Researcher: The target is acylphosphatase, with this sequence: MGSGGQGNVRAHVYVSGFVQGVGFRYSMLRVARAAGVRGWVRNLRDGRVEAVLEGPEDAVMRVIEWARRGPPGAWVERVEVVWEPYRGEFEGFEVVY

The starting binder is this nanobody: EVQLVESGGGLVQAGGSLRLSCAASGFTFSTYNNYWYRQAPGKEREWVAAINTFGIIRYADSVKGRFTISRDNSKNTVYLQMNSLKPEDTAVYYCNVKEVLDDDEGYQYWGQGTQVTVSS

Structure prediction before any mutation:
């Protein structure tokens, strides 16, 4: 995890529930960009939404906390977070396929 | 051409049951979320039930335990089983689908509606 108050982290996130076809990916894009979080988000073929989030720990946590509720119309059953070593490999935040 | 046709509405006494059907043509349900809505006279349309492409189901609090949404992909049809009907369930019931492929810009289709009237 980050240290020194400026630590960058990487979270691999899986969101389960009624989460596809409800604007989840594009809402996450807007939230992530506003928080300065980089990475990507996509729909999985099993009905989940998958994301990788990189950035300052507090910013990444804000996106994760948003994801526990999602946009209006979503029903989030579970958010699974897997912490990974920070890589700094992203230049922005994108919806991918 | 995409079409949704609701059927199964009618007049029923309080405590009775009805089963609504929504038959689709021109697309398959595999990429769409399916919804039921209702609209009583003088009120705004309200959401009743949903089933997604993976079978995950949600209900409005007012109908939980009384209504059951289901889908038969082989018949390209969505159902709403309505039990223990109350006069406040009186409304036009609408079938609605929303495409999953493009969350913000997916096509959305509505049926014509079917009237449900619950007498006291």

Modeller: None of these binders has been made or assayed, so every structure and outcome is a prediction.

Researcher: Numbering sequentially along each chain, the first round is I56L, in the binder's CDR2. What happens?

Modeller: Computed binding goes up, and I56L becomes the template, the best design so far and the base for further mutations. Isoleucine rests against target G17, while leucine keeps that contact and also reaches target F18. Moving the branch point outward probably fits the same hydrophobic bulk better against the ring.

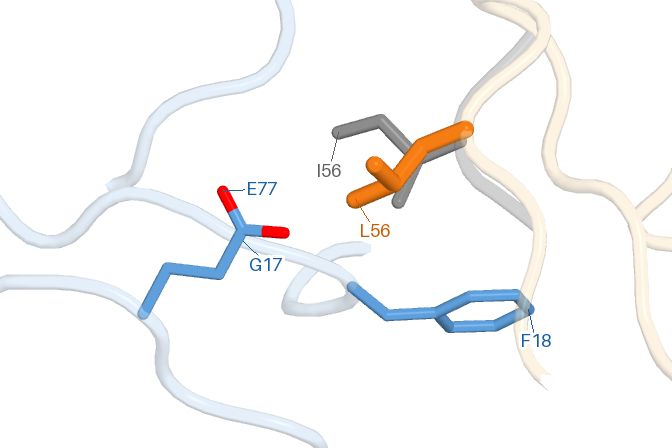
I56L with target G17, F18 and E77, showing the old side chain in gray, the new one in orange and target residues in blue. Here and below, any dashes link polar atoms that lie close in one sampled model; a bond that most other predictions lack is treated as absent in the text.

Researcher: What about R58K, also in CDR2?

Modeller: It outperforms the template in silico and is carried forward. Both side chains lie against target W75, but lysine adds a salt bridge to target E77, and binder A50 now meets W75 too. Since the charge is unchanged, the shorter, slimmer side chain may simply fit better.

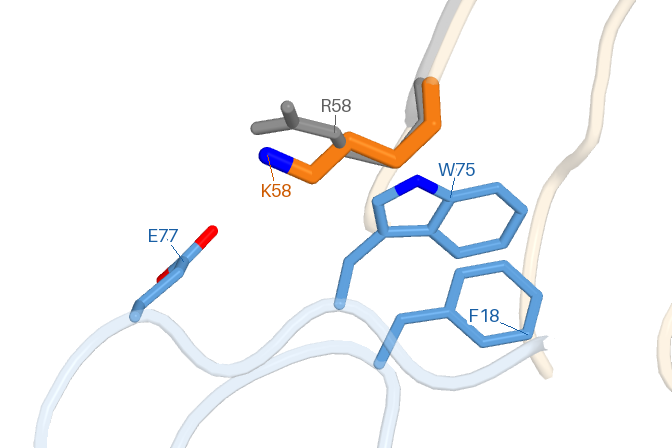
R58K with target F18, W75 and E77.

Researcher: How does F54V/K58H/L101I do, across CDR2 and CDR3?

Modeller: Computed binding goes down, so the template stays. Binder F54 covers target loop residues R45, D46 and G47, whereas valine only grazes D46 and G47. Histidine at 58 stays against target W75 and hydrogen-bonds to it, but loses the E77 salt bridge. Position 101 keeps its backbone hydrogen bond to target R25. Either loss could matter, and this round cannot separate them.

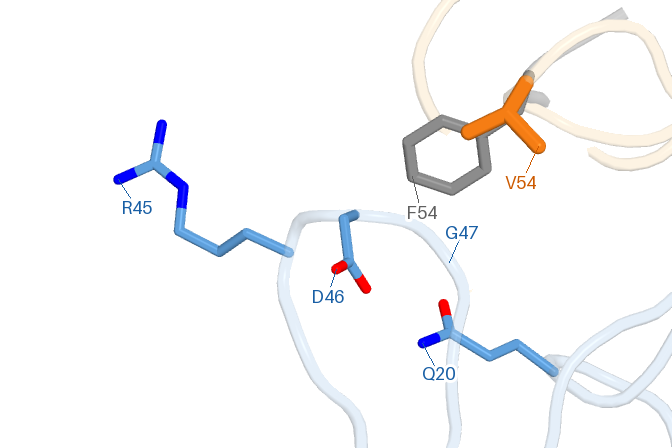
F54V with target Q20, R45, D46 and G47.

Researcher: And I51M/V100H/D102W, in the same two loops?

Modeller: It underperforms badly in silico, with no reliable placement on the target. In the template, I51 skims target F18, V100 sits against target Q20 and G21, and D102 contacts target Y97 while its backbone hydrogen-bonds to R25. Larger rings in CDR3 might crowd that surface, but no single mutation can be blamed.

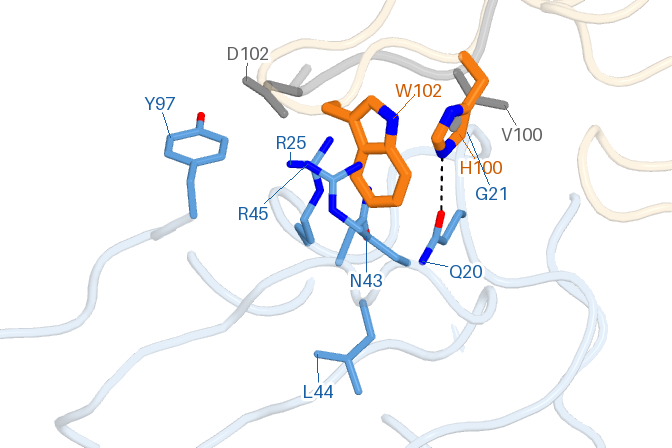
D102W and V100H with nearby target residues, including Q20, G21, R25 and Y97.

Researcher: What does F54N do by itself?

Modeller: Computed binding goes down sharply. The phenylalanine lies across the target loop from R45 to G47, and with asparagine there is no dependable complex to inspect. I infer that this loop favors a broad nonpolar face, which would also fit the thinner contact valine makes there.

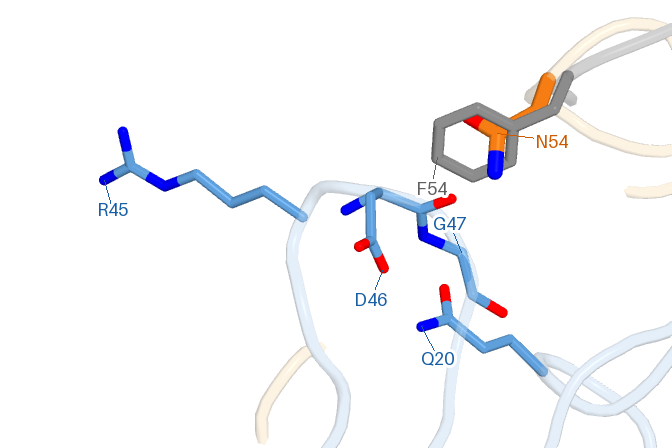
F54N beside target Q20, R45, D46 and G47.

Researcher: And L56N, nearby in CDR2?

Modeller: This also underperforms by a wide margin in silico. Leucine touches target G17, F18 and E77 in the template, while the mutant's binding mode is uncertain. Asparagine is similar in size but polar, so hydrophobic cover of the target's strands is probably what counts.

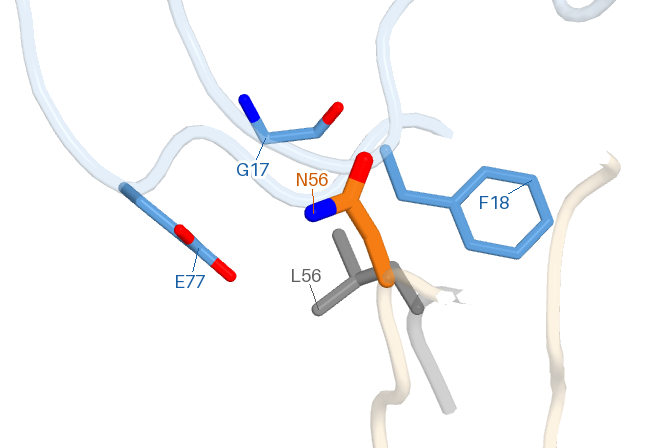
L56N with target G17, F18 and E77.

Researcher: What comes of L101E, in CDR3?

Modeller: Computed binding goes up, making this the template. Leucine's backbone hydrogen-bonds to target R25, whereas glutamate only brushes that residue. Binder D102 also loses its backbone bond to R25, and binder K58 its salt bridge to E77. The contacts do not explain the gain, though a negative charge near an arginine may help.

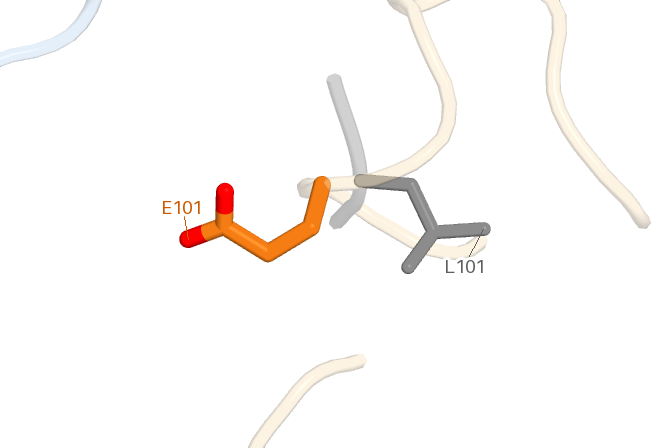
L101E, with no target residue near enough to draw.

Researcher: Does T53I, in CDR2, change anything?

Modeller: Computed binding stays about level, and the template keeps threonine. Neither side chain makes lasting contact with the target, which probably explains why trading a hydroxyl for more hydrocarbon matters so little.

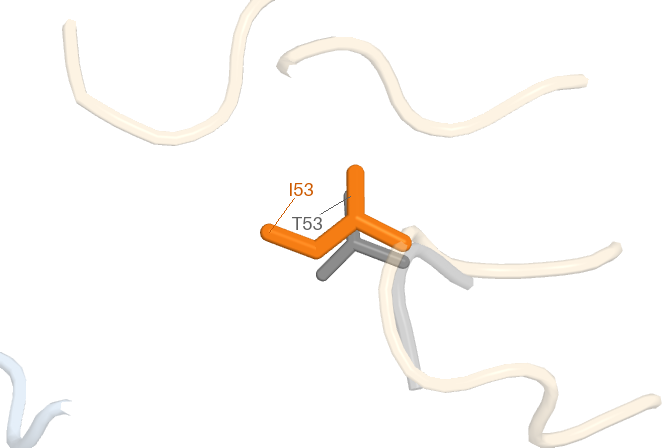
T53I, with no target residue within drawing range.

Researcher: How about V100R, in CDR3?

Modeller: It underperforms in silico. Valine rests against target Q20. Arginine keeps that contact, hydrogen-bonds to Q20 and adds a backbone-to-backbone bond with target G21, so the contacts alone do not account for the decline. Confining a long, charged side chain and stripping away its water may cost more than those bonds return.

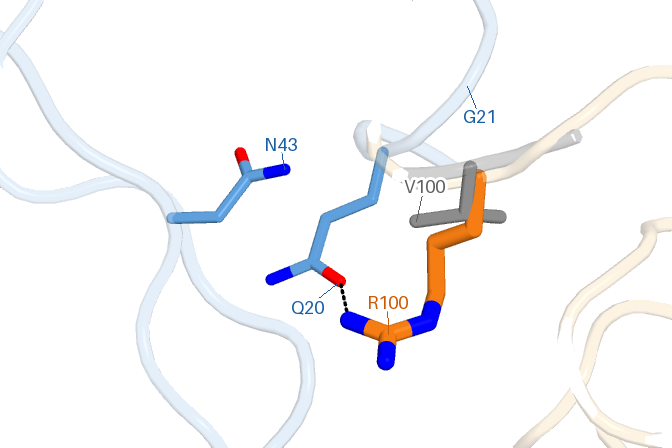
V100R with target Q20, G21 and N43.

Researcher: What happens with N33G, in CDR1?

Modeller: Computed binding goes down steeply, and no trustworthy bound arrangement emerges. Binder N33 leans on target F18 and hydrogen-bonds to the backbone of target Q20. Glycine has no side chain for either job and makes the loop more flexible, so an anchor is probably lost.

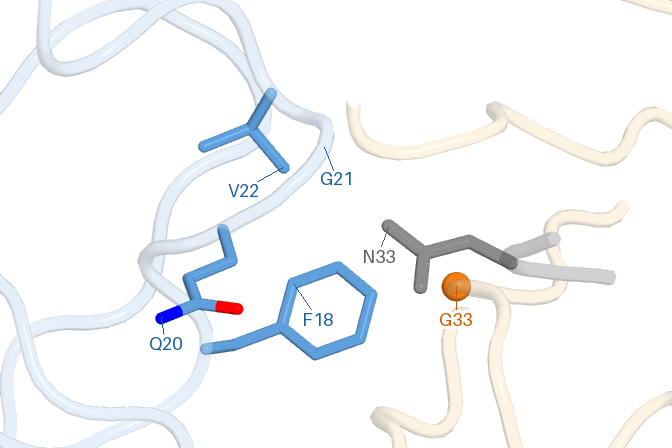
N33G with target F18, Q20, G21 and V22.

Researcher: And N52I, in CDR2?

Modeller: In silico it underperforms the template by a long way. Binder N52 also sits against target F18, and the isoleucine variant cannot be placed with confidence. An aromatic neighbor does not guarantee that a hydrophobic residue will suit. This position may need asparagine's compact shape or its polar amide.

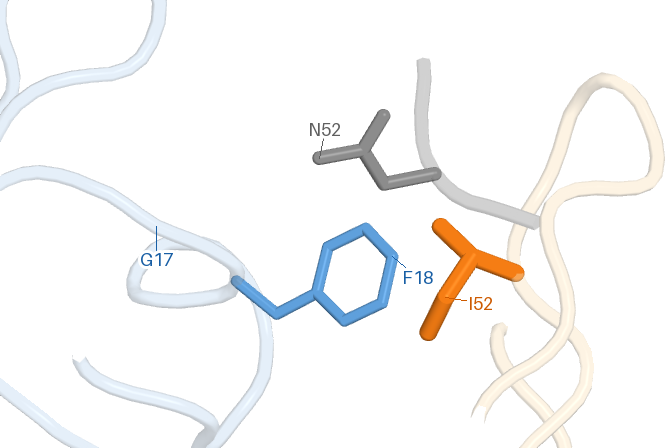
N52I with target G17 and F18.

Researcher: What is the effect of K58M?

Modeller: Computed binding goes down. Lysine in this template contacts target W75, while methionine touches both W75 and F18, so the added contact does not explain the result. The E77 salt bridge is already absent, but lysine's charge may still help at longer range or near the tryptophan ring.

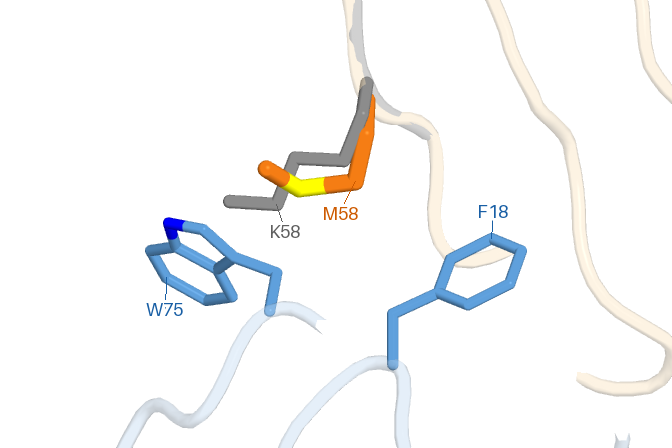
K58M with target F18 and W75.

Researcher: Back at position 52, how does N52Y fare?

Modeller: It underperforms heavily in silico. Asparagine's contact with target F18 gives way to a complex too uncertain to interpret. Both a branched aliphatic residue and an aromatic one fare poorly here, suggesting a site with little tolerance for extra bulk or loss of the amide.

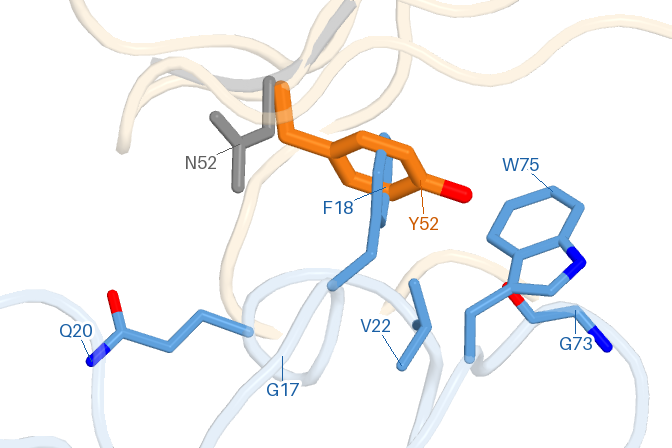
N52Y laid onto the earlier design's pose, with target residues including G17, F18 and W75.

Researcher: What about Y35F, in CDR1?

Modeller: Computed binding goes down. Either ring lies against target F18, so the contacts show no clear cause. Because only the hydroxyl is removed, I infer that it contributes something, perhaps by helping to orient the ring.

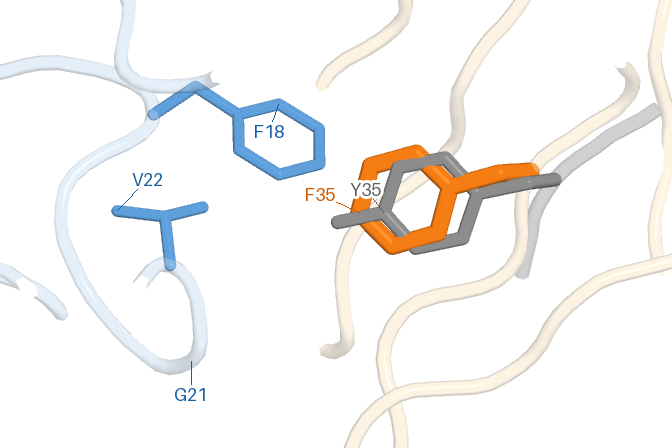
Y35F with target F18, G21 and V22.

Researcher: And Y35N at the same position?

Modeller: Here computed binding goes far down. Unlike tyrosine, asparagine holds no stable contact with target F18 or its neighbors. Binder L56 also leaves target G17, while binder K58 picks up F18. Taken with Y35F, this suggests that both the ring and its hydroxyl matter.

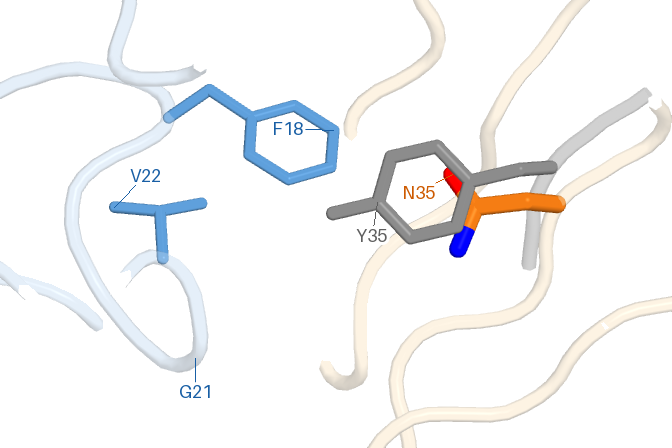
Y35N beside target F18, G21 and V22.

Researcher: What does Y35I/N52D/F54N give, across CDR1 and CDR2?

Modeller: It underperforms severely in silico and has no credible docked arrangement. In the template, Y35 and N52 meet target F18, and F54 covers target D46 and G47. F54N alone is very damaging in an earlier template, so this round says little about the other two mutations.

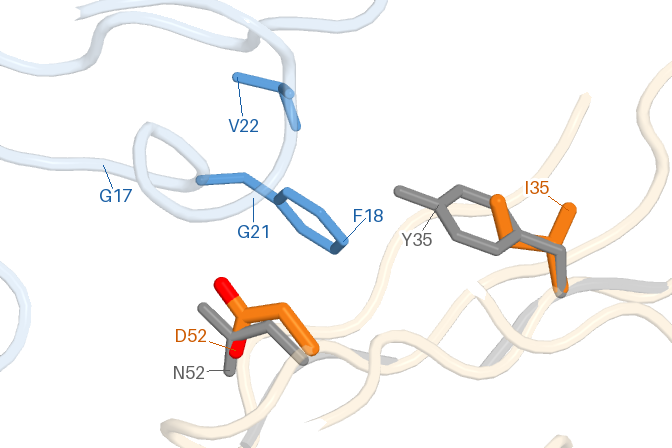
Y35I and N52D laid onto the earlier design's pose, with target G17, F18, G21 and V22.

Researcher: What does N34A/E99D/Y107N give, across CDR1 and CDR3?

Modeller: It outperforms the template in silico and takes its place. None of the original residues has a persistent target contact, and among their replacements only D99 just reaches target G21. The gain in contact appears at binder D103, which now lies against G21 and hydrogen-bonds to its backbone. The mutations may let CDR3 settle differently, but none can be credited individually.

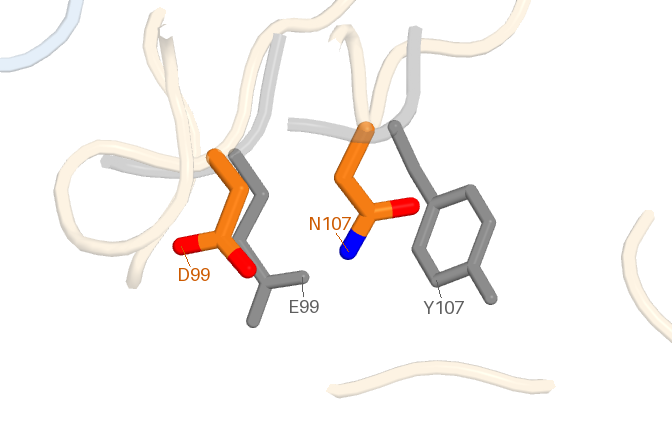
E99D and Y107N, with no target residue close enough to show.

Researcher: How does L56Y/V100S/D103N do, across CDR2 and CDR3?

Modeller: Computed binding goes down a long way, and the template stays. Tyrosine keeps leucine's contacts with target G17 and F18. Binder V100 sits against target Q20 and G21, with backbone hydrogen bonds to R25 and N43, whereas serine only skims Q20, G21 and N43.

Binder D103 hydrogen-bonds to the target backbone at G21, V22 and G23 and forms a salt bridge with R25. Asparagine lies against target Y26 instead, and binder E101 loses its own salt bridge to R25. A carboxylate suits a run of backbone NH groups beside an arginine, so losing that charge is a plausible cause, although the other mutations may contribute.

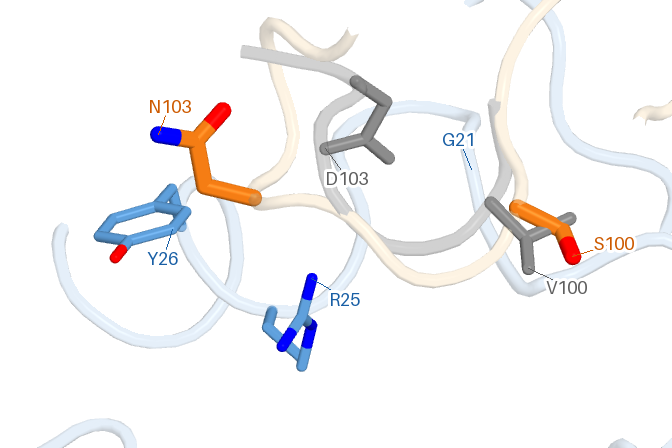
D103N and V100S, with the old binder laid onto the new pose beside target G21, R25 and Y26.

Researcher: Which design comes out best overall?

Modeller: The one carrying N34A/I56L/R58K/E99D/L101E/Y107N. It far outperforms the starting nanobody in silico, and its interface is predicted with confidence.

Its sequence is: EVQLVESGGGLVQAGGSLRLSCAASGFTFSTYNAYWYRQAPGKEREWVAAINTFGLIKYADSVKGRFTISRDNSKNTVYLQMNSLKPEDTAVYYCNVKDVEDDDEGNQYWGQGTQVTVSS

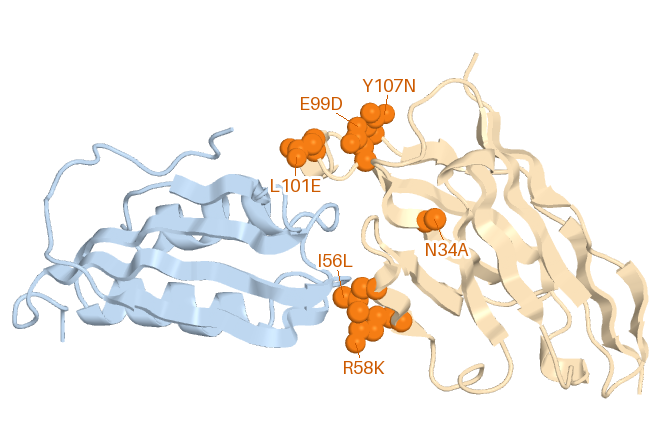
The whole final complex, with the target in pale blue, the binder in pale orange and side chains that differ from the start as orange spheres.

Researcher: So what does this target want from a binder?

Modeller: The predictions favor a close fit around target F18, supplied by binder N33, Y35, A50, N52 and L56. Among the residues compared, they prefer asparagine at 33 and 52, tyrosine with its hydroxyl at 35, and leucine at 56. Beside that cluster, target W75 meets binder A50, K58 and framework residue W47, with lysine preferred over arginine or methionine at 58. A phenylalanine at binder position 54 covers target D46 and G47.

In CDR3, they favor a compact valine at 100 against target Q20 and G21, followed by acidic side chains. In the final model, binder D103 engages the target backbone from G21 to G23, and both E101 and D103 pair with target R25. Binder D104 lies against target Y26 and pairs with R30, though no round tests it. Positions with little direct contact also deserve attention, since changing 34, 99 and 107 together raises computed binding.

The predictions argue against removing the rings at 35 and 54, putting a small polar residue at 56, stripping the side chain from 33, enlarging 52 or placing arginine at 100. They also caution against choosing a mutation just because it adds contacts, as V100R and K58M both do while computed binding goes down.